The target is a bacterial DUF4258 domain-containing protein.

Target sequence: MTRIIYTVHAKERMAVRGITDQMVHEALEVPDERGIGYGSRTLAYRRFAQGRIKVVYVEEKEQIVVITVMWED

Starting nanobody, numbered sequentially along the chain: EVQLQASGGGLVQPGGSLRLSCAASGIISSILDMSWYRQAPGKQREVVATISDSGRTTYQDSVEGRFTISRDMAKNTVYLQMNSLKPEDTAVYFCNAFLRSSGLSQYWGQGTQVTVSS

The two are predicted to dock like this:
Amino acid sequence: MTRIIYTVHAKERMAVRGITDQMVHEALEVPDERGIGYGSRTLAYRRFAQGRIKVVYVEEKEQIVVITVMWED
Amino acid sequence: EVQLQASGGGLVQPGGSLRLSCAASGIISSILDMSWYRQAPGKQREVVATISDSGRTTYQDSVEGRFTISRDMAKNTVYLQMNSLKPEDTAVYFCNAFLRSSGLSQYWGQGTQVTVSS
């Protein structure tokens, strides 16, 4: 079971942007697409009715660390 | 349920080339993408290159133009051709397969060491 850790920055961005924990969880578990972002971070994209989100994260041995989240179209 | 077998690492001089291979077996029909990651001592594991089930490729900036990810569909094998290797490419390289299925389903191969040194 992979643990999901959120940085303080990620939680602040989620609150300001109206992105829920569940939306991030779904994007990480069942992304529409993955990619490579700034600083060699992994990207997960997922379309919701409200729009497409992009989750920026890093892979660690026992966990995933979410760096930030945003709406993207 | 998916097994990944990585190979092709080794010791090479700066400017040299290596080709990594990652063979997938098991229940592979739901693979969304396959990726190569690398991890140097004391550093975070970073994504190097990704190839999607549609064949779309993406690279980290530091390897673009030098590394090529490709796929042999008949052999269910993904390759990483690494050209113009630099000391900063030294790391353990890991193959990753991410599945469309629920539950954060991804699988990791065992790492293969790449060392670029004169």

All structures and binding effects described here were computed, not measured.

## Variant 1: Phe98Gln/Leu104Ser

Both mutations were in the binder's CDR3, where Phe98 packed against target Pro31 and Arg34, and Leu104 against target Leu28, Glu29 and Ile64. Predicted binding was reduced, so the starting design remained the parent sequence. Gln98 kept the old partners and hydrogen-bonded to the Glu29 backbone, but Ser104 only grazed Glu29. Binder Tyr37 and Val47 also lost their hydrogen bonds to target Thr42 and Ser40. The lost packing and bonds probably outweighed the gains, which included a hydrogen bond from binder Ser35 to Arg34.

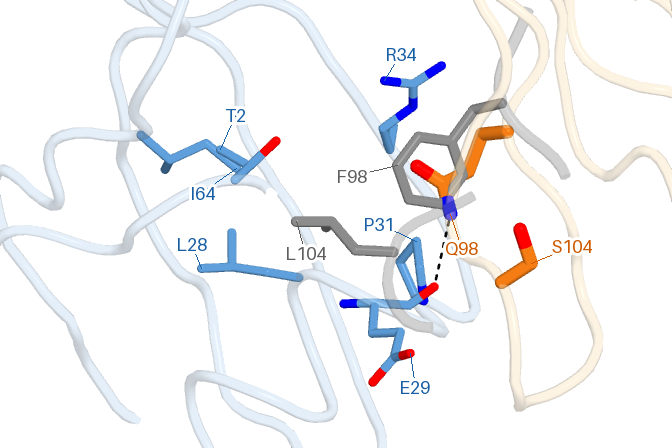
Phe98Gln/Leu104Ser near target Leu28, Glu29, Pro31, Arg34 and Ile64, with old side chains gray, new ones orange and target residues blue. Here and below, any dashes link polar atoms that lie close in one sampled model; a bond that most other predictions lack is treated as absent in the text.

## Variant 2: Thr58Leu/Gly103Leu

Thr58 in CDR2 rested on Ile36 in a target strand, while Gly103 in CDR3 brushed the target's helical Glu29. The modelled interface deteriorated sharply, and the pair was dropped. No reliable binding geometry emerged. The loop may need glycine's flexibility at 103, but the two mutations could not be judged separately.

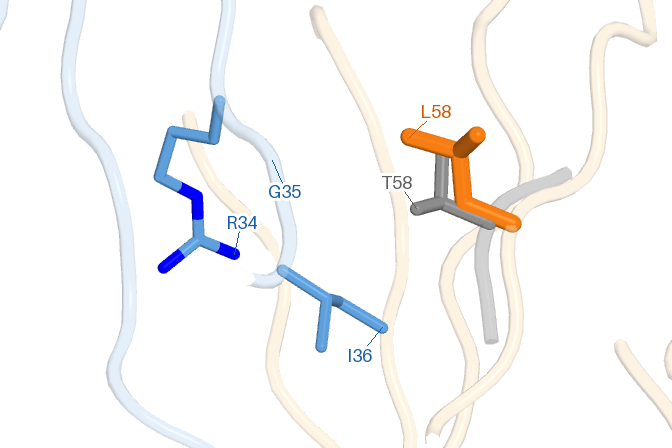
Thr58Leu beside target Arg34, Gly35 and Ile36.

## Variant 3: Phe98Glu/Gly103Tyr

This variant replaced the CDR3 ring lying on target Pro31 and Arg34 with an acid, and the glycine near target Glu29 with an aromatic. Predicted binding was greatly reduced, and the parent sequence stayed. The binder could not be placed with confidence. Glutamate might in principle pair with Arg34, but it offers little nonpolar surface for a proline, and Tyr103 may also have crowded the loop.

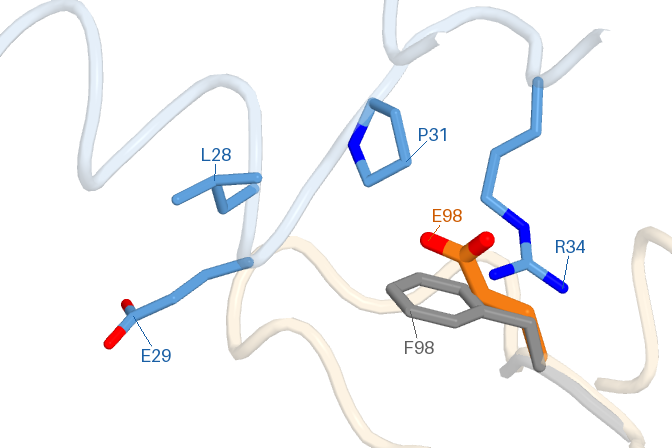
Phe98Glu laid onto the parent's pose, near target Leu28, Glu29, Pro31 and Arg34.

## Variant 4: Tyr59Phe/Phe98Pro

Binder Tyr59 in CDR2 made only glancing contact with target Ile36, whereas Phe98 packed on target Pro31 and Arg34. The modelled interface deteriorated badly, so neither mutation was kept. The docking became uncertain. Proline is the likelier culprit, since it removes the aromatic ring and constrains the backbone, while Tyr59Phe removes just a hydroxyl.

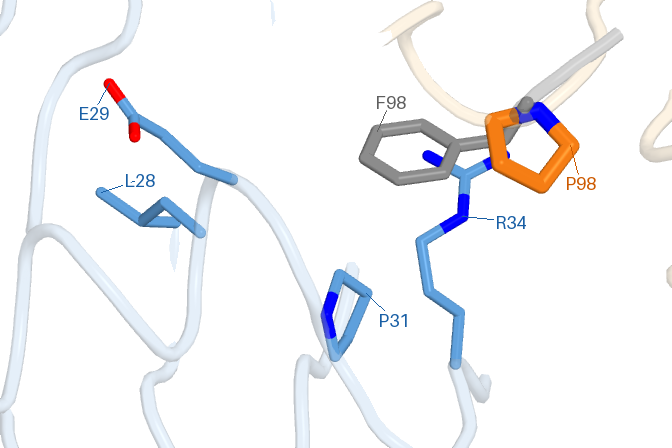
Phe98Pro overlaid on the parent's pose, with target Leu28, Glu29, Pro31 and Arg34.

## Variant 5: Thr58Asn/Tyr59Leu

These CDR2 neighbours both met target Ile36, Thr58 by packing and Tyr59 only marginally. Predicted binding was improved, and this became the parent sequence. Asn58 still packed on Ile36 and Leu59 still skimmed it, but binder Thr50 now packed there too. CDR2 may have settled more snugly around the isoleucine, though neither mutation can be credited alone.

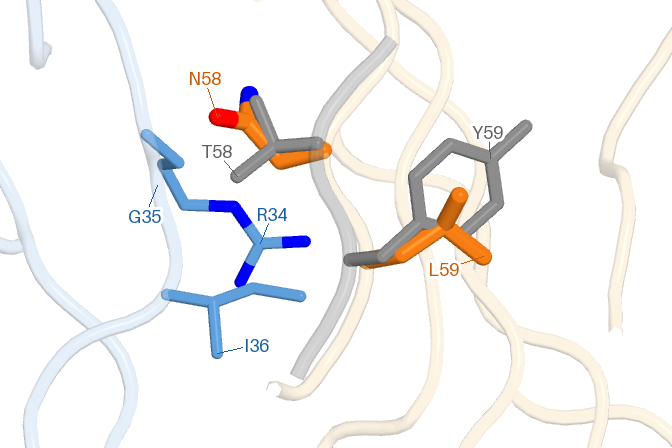
Thr58Asn/Tyr59Leu next to target Arg34, Gly35 and Ile36.

## Variant 6: Phe98His/Gly103Asn

Polar side chains replaced CDR3's Phe98, which covered target Pro31 and Arg34, and Gly103, at the edge of target Glu29. A large drop in predicted binding followed, and the variant was discarded. The model found no dependable arrangement of the chains. Histidine's smaller, more polar ring may suit this patch poorly, although the loss of glycine could equally be responsible.

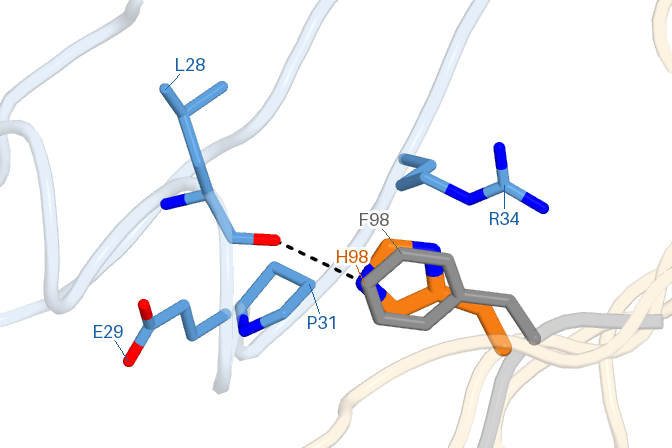
Phe98His near target Leu28, Glu29, Pro31 and Arg34.

## Variant 7: Asn58Phe/Phe98Tyr

Binder Asn58 lay against target Ile36, and binder Phe98 against target Pro31 and Arg34. With both mutated, the modelled interface deteriorated severely, and the parent sequence was retained. The packing partners were preserved, and Tyr98 added a hydrogen bond to the target's Leu28 backbone. However, the framework bonds from Tyr37 to target Thr42 and from Val47 to the target's Ser40 backbone disappeared, as in variant 1. The extra bulk may have shifted the binder out of register.

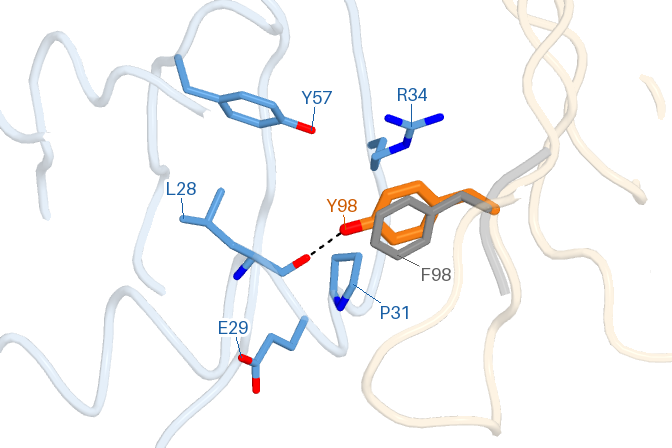
Phe98Tyr among target Leu28, Glu29, Pro31, Arg34 and Tyr57.

## Variant 8: Asp33Trp

Asp33 in CDR1 packed against target Arg34 and formed a salt bridge with it. Tryptophan here left predicted binding much reduced and was not carried forward. No trustworthy complex was obtained. Although an indole can stack on arginine, it cannot balance the charge, which was probably aspartate's main contribution.

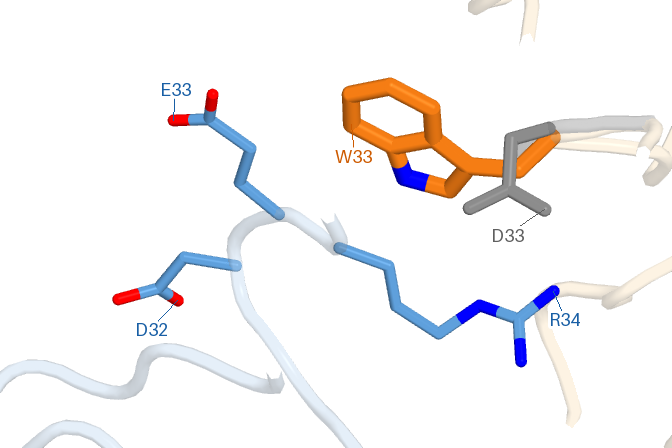
Asp33Trp laid onto the parent's pose, beside target Asp32, Glu33 and Arg34.

## Variant 9: Leu32Lys

Leu32 in CDR1 had only light contact with target Pro31 and Asp32. The modelled interface deteriorated drastically, so leucine stayed. Even with a target acid nearby, the lysine variant had no well-defined binding mode. Such faint contacts do not explain the loss, but leucine might support the shape of the binder's own loops.

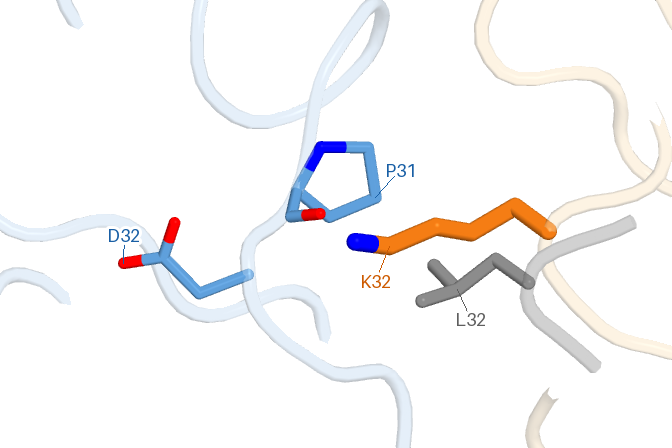
Leu32Lys near target Pro31 and Asp32.

## Variant 10: Leu32Tyr

The same CDR1 leucine, on the fringe of target Pro31 and Asp32, became an aromatic residue. Predicted binding was again heavily reduced, and the mutation was set aside. The binder's position was unresolved. With both a charged chain and a ring faring poorly, the site seems to prefer leucine's particular shape and nonpolar character.

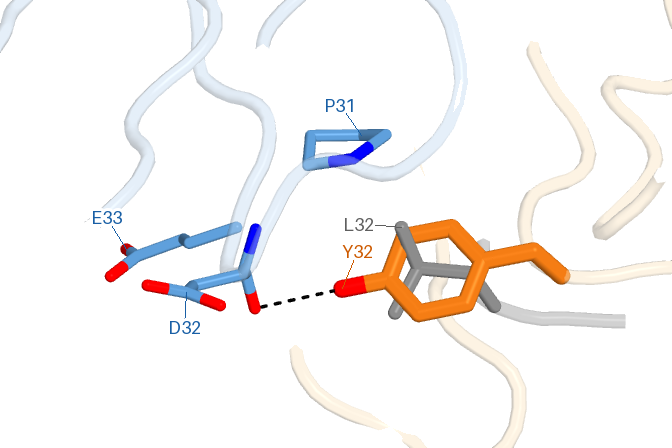
Leu32Tyr near target Pro31, Asp32 and Glu33.

## Variant 11: Arg100Leu

Arg100 in CDR3 had no persistent contact with the target. Its replacement cut predicted binding steeply, and the parent sequence stood. No convincing docking remained, which direct contacts cannot account for. Arginine may help organize CDR3 or provide longer-range attraction to this acidic face of the target.

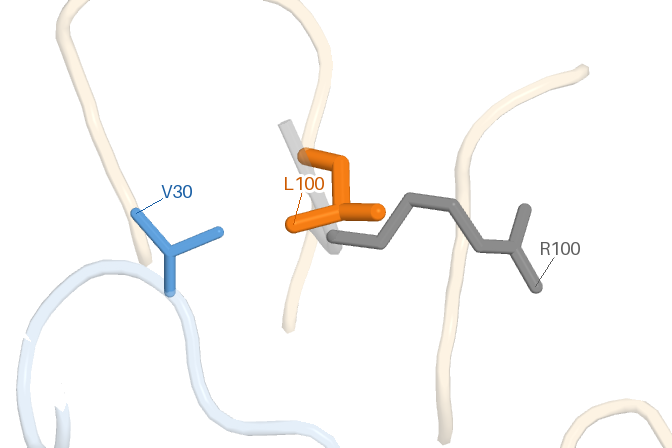
Arg100Leu overlaid on the parent's pose, with target Val30.

## Variant 12: Leu32Tyr/Arg56Asn

Binder Leu32 skirted target Pro31 and Asp32. Arg56 in CDR2, salt-bridged to target Glu33 in the starting design, only grazed it in the current parent sequence. The modelled interface deteriorated greatly, and both mutations were dropped. The complex was again poorly defined. Leu32Tyr had done this by itself, so the result says little about Arg56Asn.

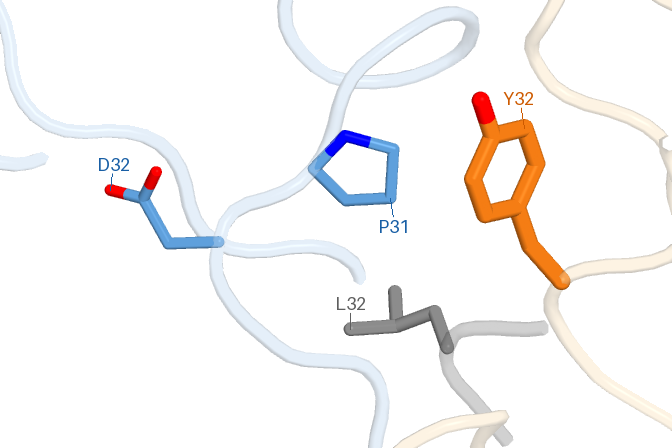
Leu32Tyr, from the double mutant, beside target Pro31 and Asp32.

## Variant 13: Phe98Val

Here binder Phe98, packed on target Pro31 and Arg34, was mutated on its own. Predicted binding was strongly reduced, and phenylalanine was kept. The valine variant could not be docked reliably. Hydrophobicity alone appears insufficient, perhaps because a short, branched side chain cannot span the proline and arginine as a flat ring does.

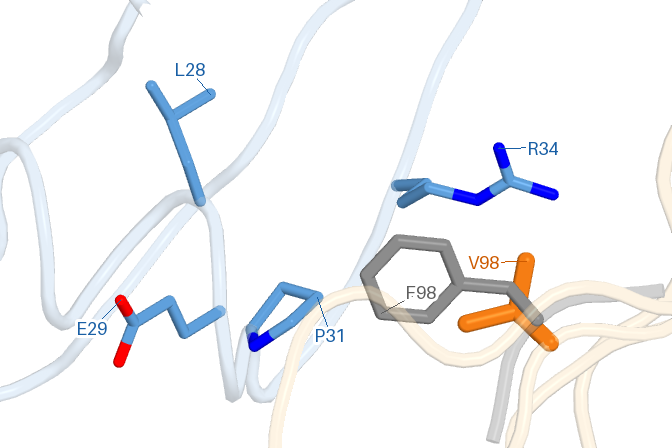
Phe98Val facing target Leu28, Glu29, Pro31 and Arg34.

## Variant 14: Thr50Leu

Thr50 in CDR2 packed against target Ile36. The modelled interface improved, making this variant the parent sequence. Leu50 reached both Ile36 and Arg34, and binder Arg56 gained a hydrogen bond to the Arg34 backbone, although binder Leu104 lost its packing on target Thr2. The longer, nonpolar side chain plausibly fits better against isoleucine and the aliphatic stem of arginine.

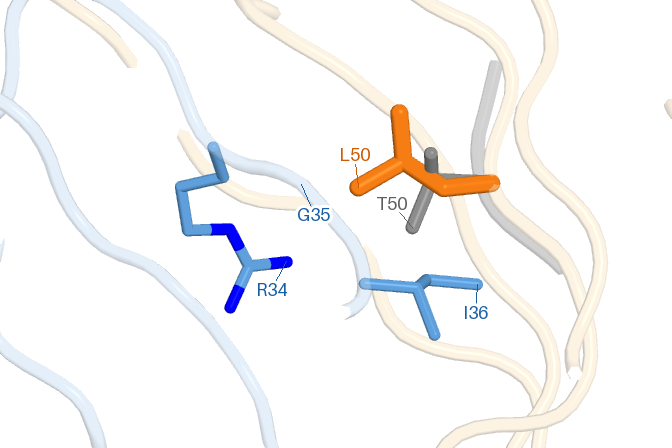
Thr50Leu against target Arg34, Gly35 and Ile36.

## Variant 15: Phe98Pro/Ser101Ala

In CDR3, Phe98 sat on target Pro31 and Arg34, and Ser101 lightly touched the target's loop residue Val30. Predicted binding was reduced by a wide margin, so the parent sequence was unchanged. Pro98 scarcely reached Arg34, and Ala101 had no stable partner. Binder Asp33 lost its packing on Arg34, as did binder Arg45 and Glu46 on target Glu59 and Ser40. New contacts, including a hydrogen bond from binder Tyr37 to Glu59, apparently could not make up for these losses and the missing ring.

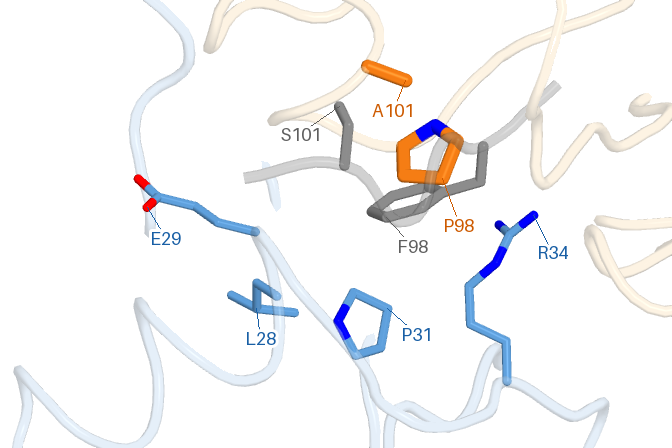
The Phe98Pro site of Phe98Pro/Ser101Ala, with target Leu28, Glu29, Pro31 and Arg34.

## Variant 16: Asn58Met/Ser101Arg

Asn58 in CDR2 packed on target Ile36, and Ser101 in CDR3 just reached target Val30. This pair improved predicted binding and was adopted into the parent sequence. Met58 covered target Gly35 as well as Ile36, while Arg101 brushed target Glu29 and Val30 without forming a salt bridge. Flexible methionine may lie well along the strand where glycine leaves room, and arginine may complement the nearby acid, but their contributions were not separated.

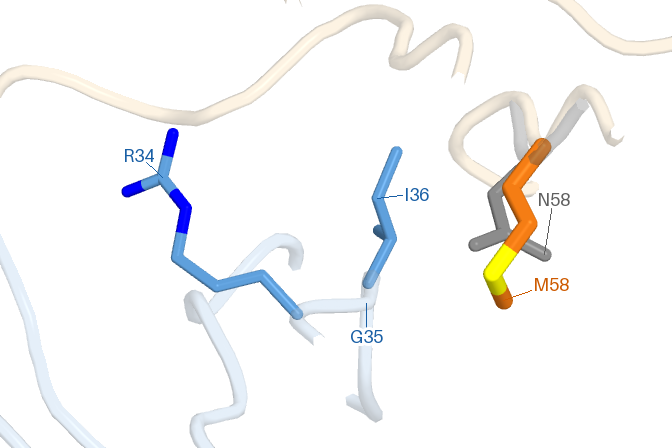
Asn58Met along target Arg34, Gly35 and Ile36.

## Variant 17: Ser35Asp/Met58Val

Ser35 in CDR1 was in faint contact with target Arg34, and Met58 in CDR2 lay over target Gly35 and Ile36. The modelled interface deteriorated substantially, and the pair was rejected. Asp35 did form a salt bridge with Arg34, but binder Asn96 lost its hydrogen bond to that arginine, and Val58 reached only Ile36. Despite some gains elsewhere, the bonds from binder Tyr37 and Val47 to target Thr42 and Ser40 also vanished. The added acid may have disturbed a network that already satisfied Arg34, though valine could share the blame.

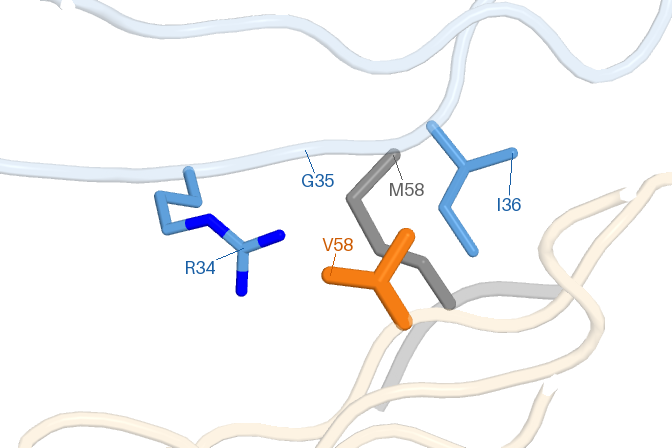
Met58Val beside target Arg34, Gly35 and Ile36.

## Variant 18: Asp33Leu

This mutation put a similarly sized, nonpolar residue in place of the CDR1 aspartate that packed and salt-bridged with target Arg34. Predicted binding was sharply reduced, and aspartate stayed. The model could not settle on a complex. Taken with Asp33Trp, this suggests that losing the charge matters more than added bulk.

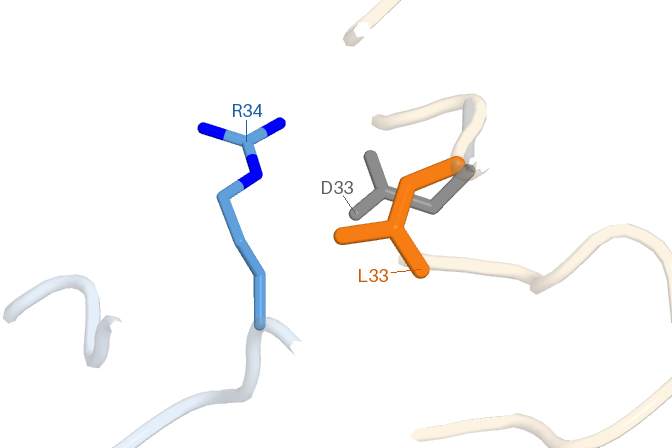
Asp33Leu laid onto the parent's pose, next to target Arg34.

## What the predictions favor

Variant 16 was the best overall, carrying Thr50Leu/Thr58Met/Tyr59Leu/Ser101Arg relative to the start. Its predicted binding was greatly improved, and its interface was modelled with confidence.

Final sequence: EVQLQASGGGLVQPGGSLRLSCAASGIISSILDMSWYRQAPGKQREVVALISDSGRTMLQDSVEGRFTISRDMAKNTVYLQMNSLKPEDTAVYFCNAFLRRSGLSQYWGQGTQVTVSS

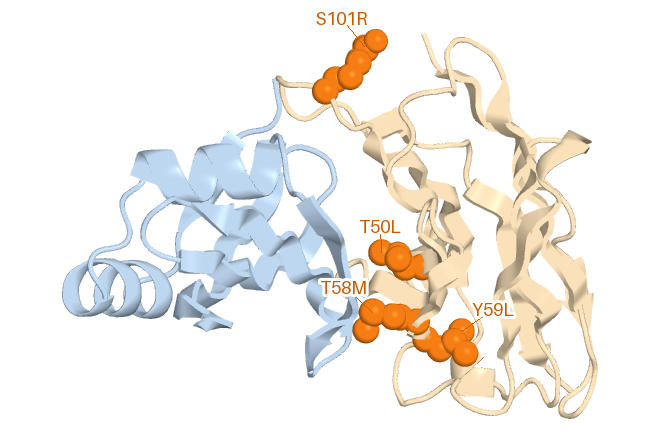
The final complex, with the target pale blue, the binder pale orange and side chains that differ from the start as orange spheres.

The predictions favor a binder organized around target Arg34, with an acid at binder position 33, hydrogen-bonding Asn96, and Phe98 bridging to target Pro31. Along the same target strand, Gly35 and Ile36 suit nonpolar side chains with some reach. Leu50 was an isolated gain, whereas Met58 arrived together with Arg101. Binder Arg56 supplies a salt bridge to target Glu33, and Leu104 packs on target Thr2, Glu29 and Ile64.

The framework also carries the modelled interface. Val47 pairs backbones with target Ser40, Glu46 and Gln60 hydrogen-bond to that serine, and Tyr37 bonds to target Thr42. Binder Tyr37 and Trp108 pack on target Glu59, which accepts a hydrogen bond from CDR3's Gln106.

The predictions argue against replacing binder Asp33 or Phe98, or trading the framework hydrogen bonds for new polar contacts elsewhere. They also favor keeping Leu32 and Arg100 despite their minimal contact with the target, and probably Gly103, although it was never mutated alone.